The target was a secreted protein/lipoprotein from Amycolatopsis.

Target sequence: MTHHSTRFALAALATATGLGLSVSACSTHDSAAPTSSTPAPPPDPGTTTASPSDIAKQKATAAYLDMWEDVANVATTSDWQSPRLADHATGDALSVLSRQMYADHYNGLITKGKPVNTPVVQSVDSQDAPKTVMIRDCSDASNWLKYRADNGQLVDNESGGKHLITAEVKLAVDGAWRVTRFAIEGIGSC

Starting nanobody, numbered sequentially rather than by an antibody scheme: QVQLVESGGGLVQAGGSLRLSCAASGSLSNIGFVGWYRQAPGKQRELVAAIFKSGKTPYADSVKGRFTISRDNAKNTVYLQMNSLKPGDTAVYYCNLLGGPNNYILDYWGQGTQVTVSS

Backbone model:
Amino acid sequence: MTHHSTRFALAALATATGLGLSVSACSTHDSAAPTSSTPAPPPDPGTTTASPSDIAKQKATAAYLDMWEDVANVATTSDWQSPRLADHATGDALSVLSRQMYADHYNGLITKGKPVNTPVVQSVDSQDAPKTVMIRDCSDASNWLKYRADNGQLVDNESGGKHLITAEVKLAVDGAWRVTRFAIEGIGSC
Amino acid sequence: QVQLVESGGGLVQAGGSLRLSCAASGSLSNIGFVGWYRQAPGKQRELVAAIFKSGKTPYADSVKGRFTISRDNAKNTVYLQMNSLKPGDTAVYYCNLLGGPNNYILDYWGQGTQVTVSS
């Protein structure tokens, strides 16, 4: 007896089939939002039940944002061994985050603040069984700055700015969404 | 954007030397980390040598005393001098730069250069 991953899938199967109240909704495609004699409006995808694609977009976006929150938190001490770096990142993404923390640690640097992220989903690999979501984000790092750990001196001379980030977020075998890779463009790229 | 081009690989007999170069298309002034990695067939990519912004230059135990990393900022180039080469040093060698303005990680990799050490 599992704790509900199964019920999640079953609910999506049983009710979200666009059948709505059902059999007449099928023939209608005229599946009505109303329960009365109103003429059928065009259907709103996912208004009654979030589609698999909509769920994937939401979870992938949350994992993407949570990754940057994890990074911001770990960067306050540059603890490159923190297991929190892997909470929402894996693959190439985890590799570069870990190497950044390692470099900052050995350079005697910490980072304070956090970025302001405004991610937008670019694509989903499948409507029925999504496993990959691509995200585009104009990230503002203006107040996310590096300091010397030993004396608190600001060492980041170049003003923060806006950077375009593209990211790949994938559903892992354990059911979690994690960022697998990302690329950051230079200041002013957005 | 920084582009990296490795060169200097090739075939060499055990005991020989090679000097790898990693030429960058942009300035190295904001690089927090420059590293040489290698990957032998069927193995994970491993760090061989690095230069940190702090000046520290760690080496993998397997290459200590034989390999030397250095950089020439005027030429935007990083070098790996490899002496006393062994067959176990056979791999594709990659240059990696981490850095960029402020807090964003700009992670640059070269295409790699093959080093083959014959016995």

All structures and effects on binding described here came from computational prediction, not laboratory measurement.

## Mutant 1: N103→G

At first look, N103→G in the binder's CDR3 seemed to help predicted binding greatly. The starting nanobody had no reliable placement on the target, whereas G103 formed a backbone-to-backbone hydrogen bond with target W144. Having no side chain probably let the loop approach closely enough. This mutant became the reference.

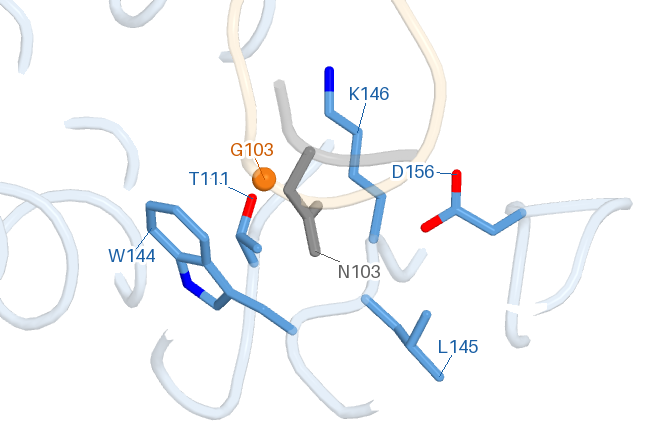
N103→G near target W144 and K146, with the old side chain in gray, the new in orange and target residues in blue. These views use one predicted model apiece and draw its polar contacts as dashes; a bond that most other predictions lack is treated as absent in the text.

## Mutant 2: S54→N

Once S54→N was introduced in CDR2, the predicted interaction persisted essentially unaltered. Like serine, asparagine hydrogen-bonded to the backbone of target Y106, while its own backbone bonded to target N107. Either small polar residue apparently served, and the reference stayed.

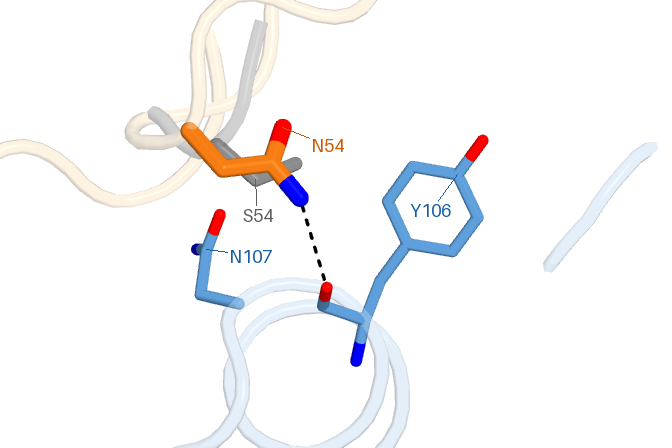
S54→N beside target Y106 and N107.

## Mutant 3: N102→Y

N102→Y in CDR3 weakened modelled binding. Asparagine had rested against target A141 and hydrogen-bonded to its backbone. Tyrosine instead lay against target L145, D156, S159, G160 and I187 and bonded to the S159 backbone, as the binder shifted. These new contacts apparently did not repay the lost fit at A141, and N102 was retained.

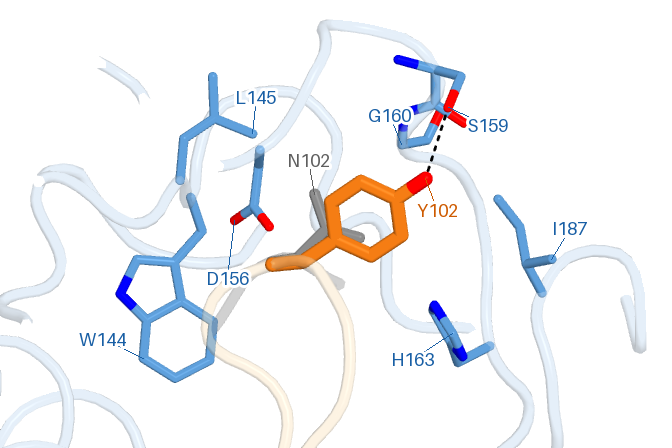
N102→Y among target L145, D156, S159, G160 and I187.

## Mutant 4: N96→Q

N96→Q in CDR3 was likely a major setback. Both amides only grazed target R99, so the contacts did not explain the predicted loss. The change was dropped.

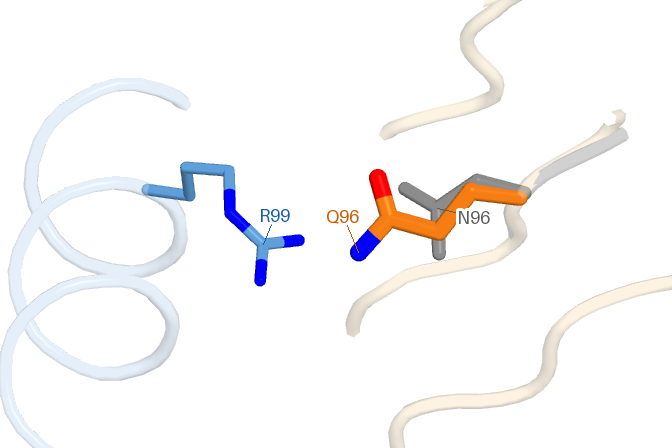
N96→Q near target R99.

## Mutant 5: G103→E

With G103→E, the binder was predicted to be far looser than the reference. Glycine had paired its backbone with target W144, but the glutamate mutant found no dependable binding position. As with the original asparagine, a side chain seemed hard to accommodate here. G103 stayed.

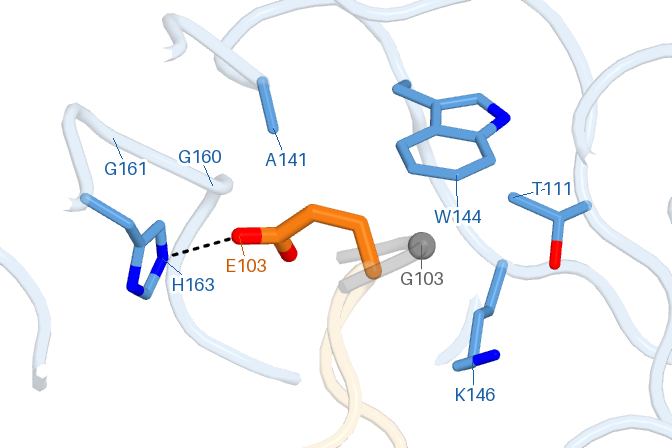
G103→E near target T111, W144 and K146.

## Mutant 6: G32→I

Applied to the reference, G32→I in CDR1 favored predicted binding. Isoleucine kept the backbone hydrogen bond to target N107 and added a nonpolar contact with target A103, plausibly covering helix surface that glycine could not. The binder also shifted: its P101, N102 and W109 gained contacts with target I187, H163 and R99, respectively, while its I105 left target L97. This mutant became the reference.

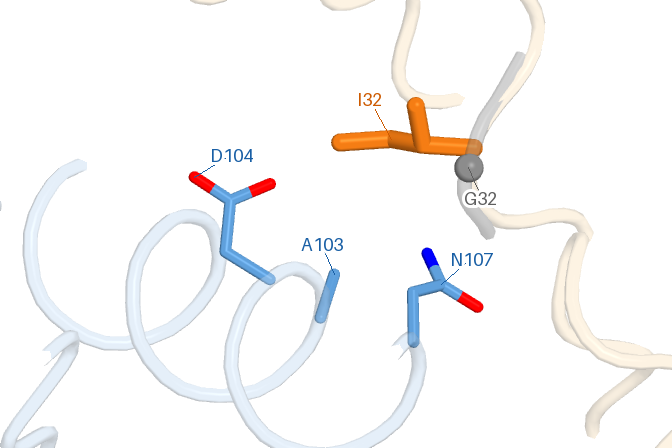
G32→I beside target A103, D104 and N107.

## Mutant 7: L98→W

On first inspection, L98→W in CDR3 seemed to hurt predicted binding severely. Leucine had only brushed target R99, Q100 and A103, whereas tryptophan pressed against all three. However, binder I32, F52 and W109 lost their contacts with target A103, Y102 and R99, respectively. The bulky ring may have crowded its neighbors off the helix, and it was not kept.

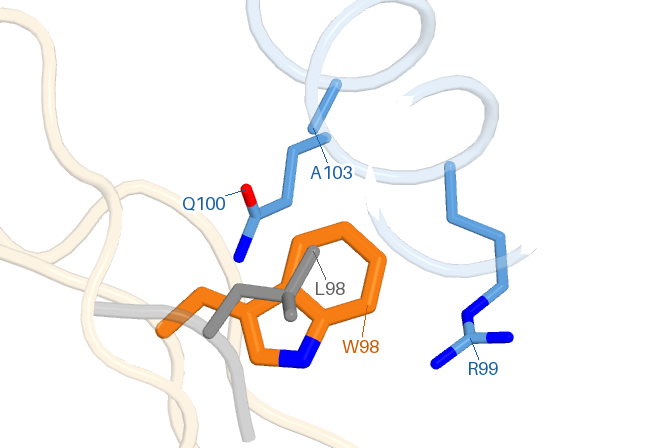
L98→W against target R99, Q100 and A103.

## Mutant 8: S54→K/P58→N/G100→S/G103→L

Once S54→K/P58→N/G100→S/G103→L was introduced, the predicted interaction weakened sharply. In the reference, binder S54 had bonded to target N107, P58 had rested on Y106, G100 had skimmed D156, and G103 had bonded to Q100 and W144. The mutant had no reliable docking arrangement and was discarded. Losing G103 was a plausible cause, but four simultaneous changes prevented assigning blame.

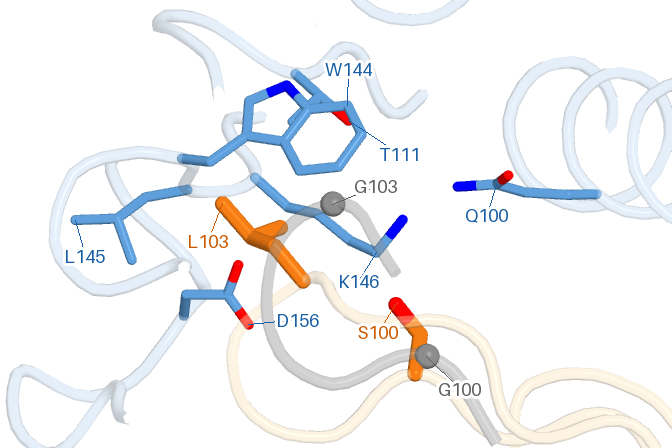
G103→L and G100→S, laid onto the earlier design's pose, near target Q100, W144, K146 and D156.

## Mutant 9: L98→V

L98→V greatly weakened modelled binding, leaving the binder without a settled position. Leucine's light contacts with target R99, Q100 and A103 hardly accounted for this. Since both a larger and a smaller residue had fared badly, its size and shape may have supported the base of CDR3. L98 remained.

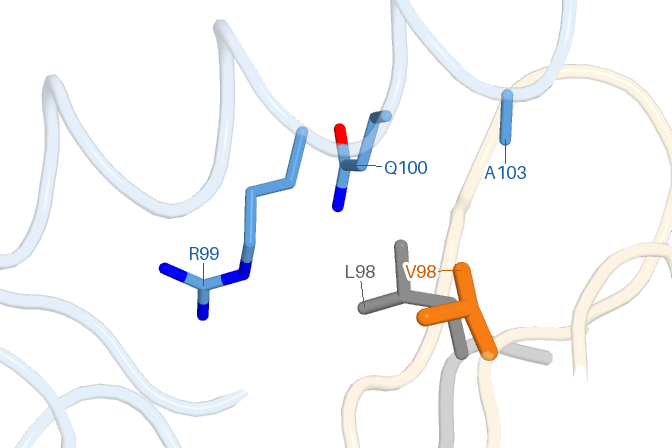
L98→V near target R99, Q100 and A103.

## Mutant 10: I105→V

I105→V in CDR3 was likely an improvement, according to the prediction. Isoleucine had lain against target Q100, while valine reached V96 and F182 as well. One carbon fewer apparently let it seat better against this largely hydrophobic patch. Although binder W109 lost contact with target R99, this mutant became the reference.

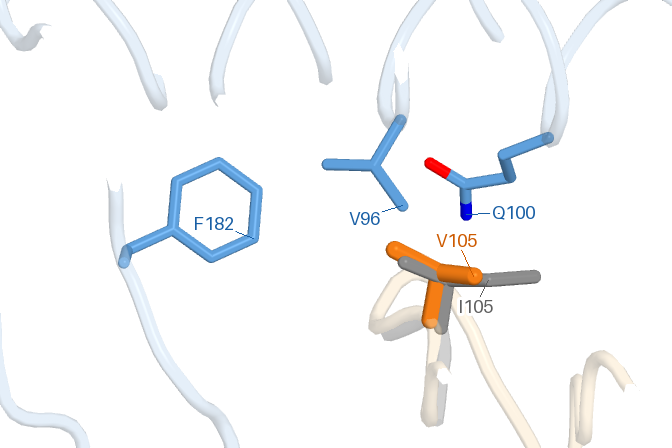
I105→V among target V96, Q100 and F182.

## Mutant 11: Y104→I

With Y104→I in CDR3, the binder was predicted to be much looser than the reference. Tyrosine had filled a site lined by target W68, P115, S139, A141, W144, H163, I165 and I184, hydrogen-bonding to N117 and S139. Isoleucine retained only A141, H163 and I184. The binder shifted, and its N102 lost target A141 and H163, though it and P101 found other contacts. In this background, nothing seemed to make up for the missing ring and hydroxyl, so the reference stayed.

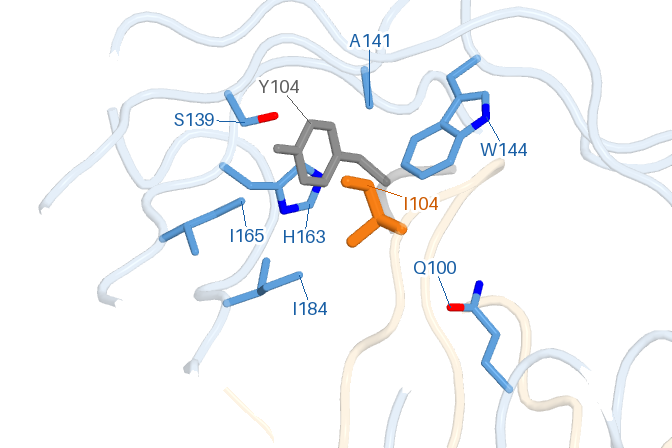
Y104→I among target S139, A141, W144, H163, I165 and I184.

## Mutant 12: D107→N

Applied to the reference, D107→N in CDR3 strongly disfavored predicted binding. Both residues lay against target V96, but aspartate's salt bridge with target R99 became a neutral hydrogen bond. Binder N30 and L106 also lost contacts with target D156 and G186, while N102 gained a bond to D156. Because the two side chains were so similar in shape, the lost charge was the likely cause. D107 was retained.

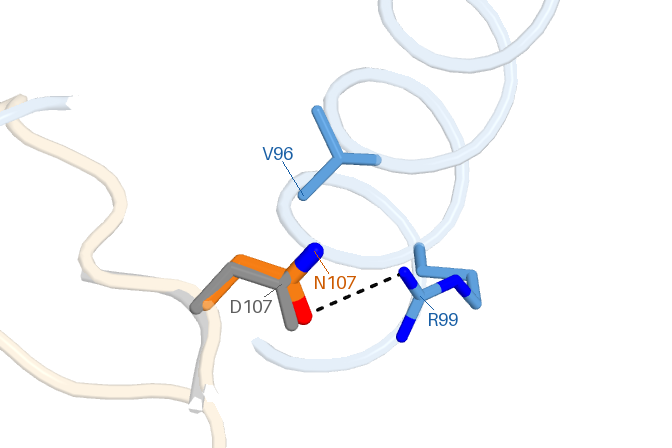
D107→N beside target V96 and R99.

## Mutant 13: F52→I/N96→K/L98→V/V105→I

At first look, F52→I/N96→K/L98→V/V105→I seemed to hurt predicted binding badly, and no credible complex emerged. Binder F52 had covered target Y102, A103, Y106 and N107, binder N96 and L98 had adjoined target R99, and binder V105 had contacted target V96, Q100 and F182. L98→V had already fared poorly alone, and lysine may have repelled R99, but the effects could not be separated. None of the changes was kept.

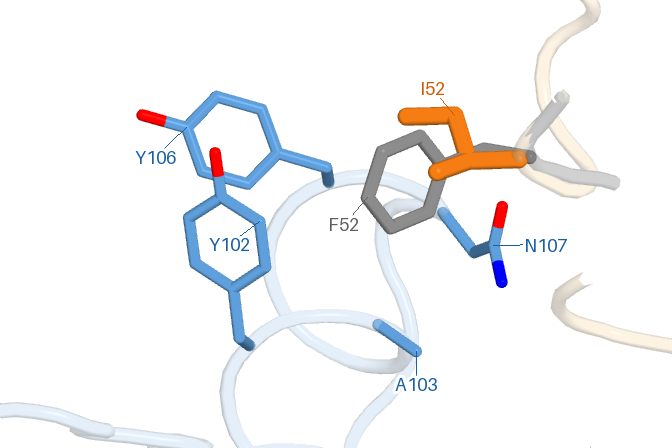
F52→I, laid onto the earlier design's pose, beside target Y102, A103, Y106 and N107.

## Mutant 14: G103→L

Once G103→L was introduced alone, the predicted interaction weakened drastically. Glycine's backbone had bonded to target Q100 and W144, whereas the leucine mutant could not be placed reliably. Polar, charged and hydrophobic side chains had now all fared poorly here, suggesting a need for glycine's compactness or flexibility. The reference stayed.

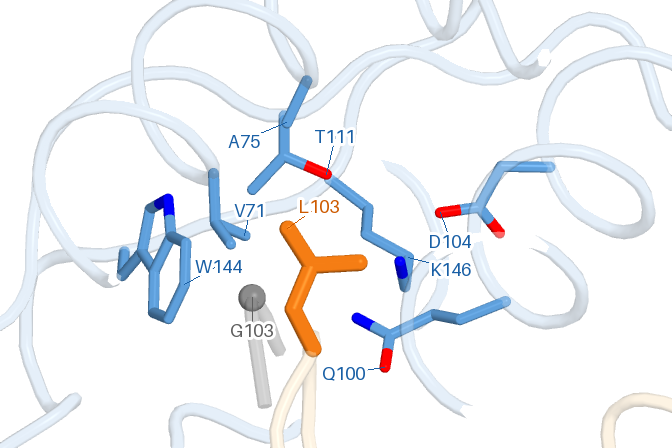
G103→L near target Q100, W144 and K146.

## Mutant 15: S54→N/P58→N/G100→S/Y104→I

S54→N/P58→N/G100→S/Y104→I strengthened modelled binding. Binder N54 kept serine's hydrogen bonds and also leaned on target N107. N58 bonded to target Y102, where proline had made no consistent contact. S100 bonded to target Q100 and K146, whereas glycine had reached only K146, through its backbone. I104 again touched just target A141, H163 and I184. As the binder shifted, its F33 met target Y102 and A103, and its N102 traded a bond to target H163 for one to the A141 backbone.

Y104→I alone had been strongly unfavorable and S54→N neutral, so the added polar contacts and new placement may together have offset the lost tyrosine. No single change could be credited. This mutant became the reference.

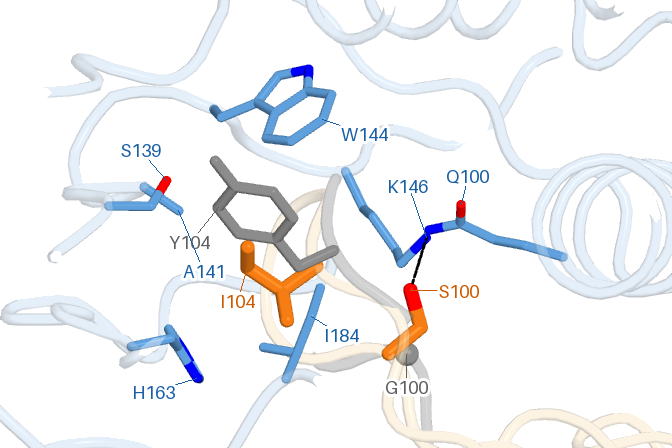
Y104→I and G100→S among target Q100, A141, K146, H163 and I184.

## What the predictions favored

Mutant 15 was the best design overall, predicted to bind far better than the starting nanobody. It carried G32→I/S54→N/P58→N/G100→S/N103→G/Y104→I/I105→V.

Final sequence: QVQLVESGGGLVQAGGSLRLSCAASGSLSNIIFVGWYRQAPGKQRELVAAIFKNGKTNYADSVKGRFTISRDNAKNTVYLQMNSLKPGDTAVYYCNLLGSPNGIVLDYWGQGTQVTVSS

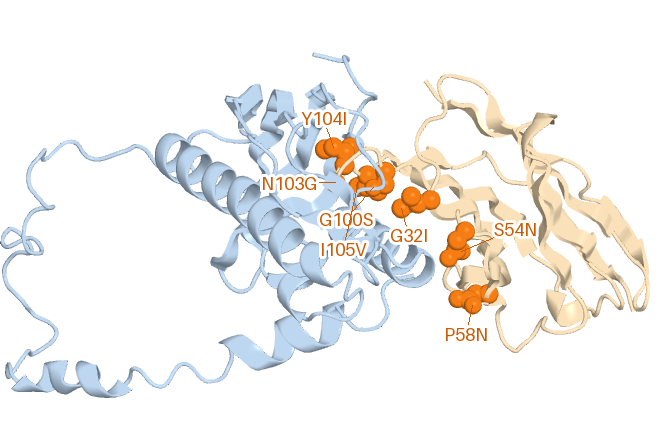
The final complex, with the target in pale blue, the binder in pale orange and side chains differing from the start as orange spheres.

Along the target helix, the predictions favored hydrophobic binder residues I32, F33 and F52 over target Y102 and A103, and a small polar residue at binder position 54 for target Y106 and N107. Around target R99, they favored a negative charge at binder position 107, leucine at 98 and asparagine at 96.

At the tip of CDR3, they favored glycine at 103 against target W144, asparagine at 102 near target A141, and a compact valine at 105 against target V96 and F182. Binder position 104 suited tyrosine, with isoleucine succeeding only in the combination that included N54, N58 and S100.

The changes to avoid, by these predictions, were adding a side chain at binder position 103, neutralizing D107, resizing L98 or N96, placing tyrosine at 102, and shrinking Y104 on its own.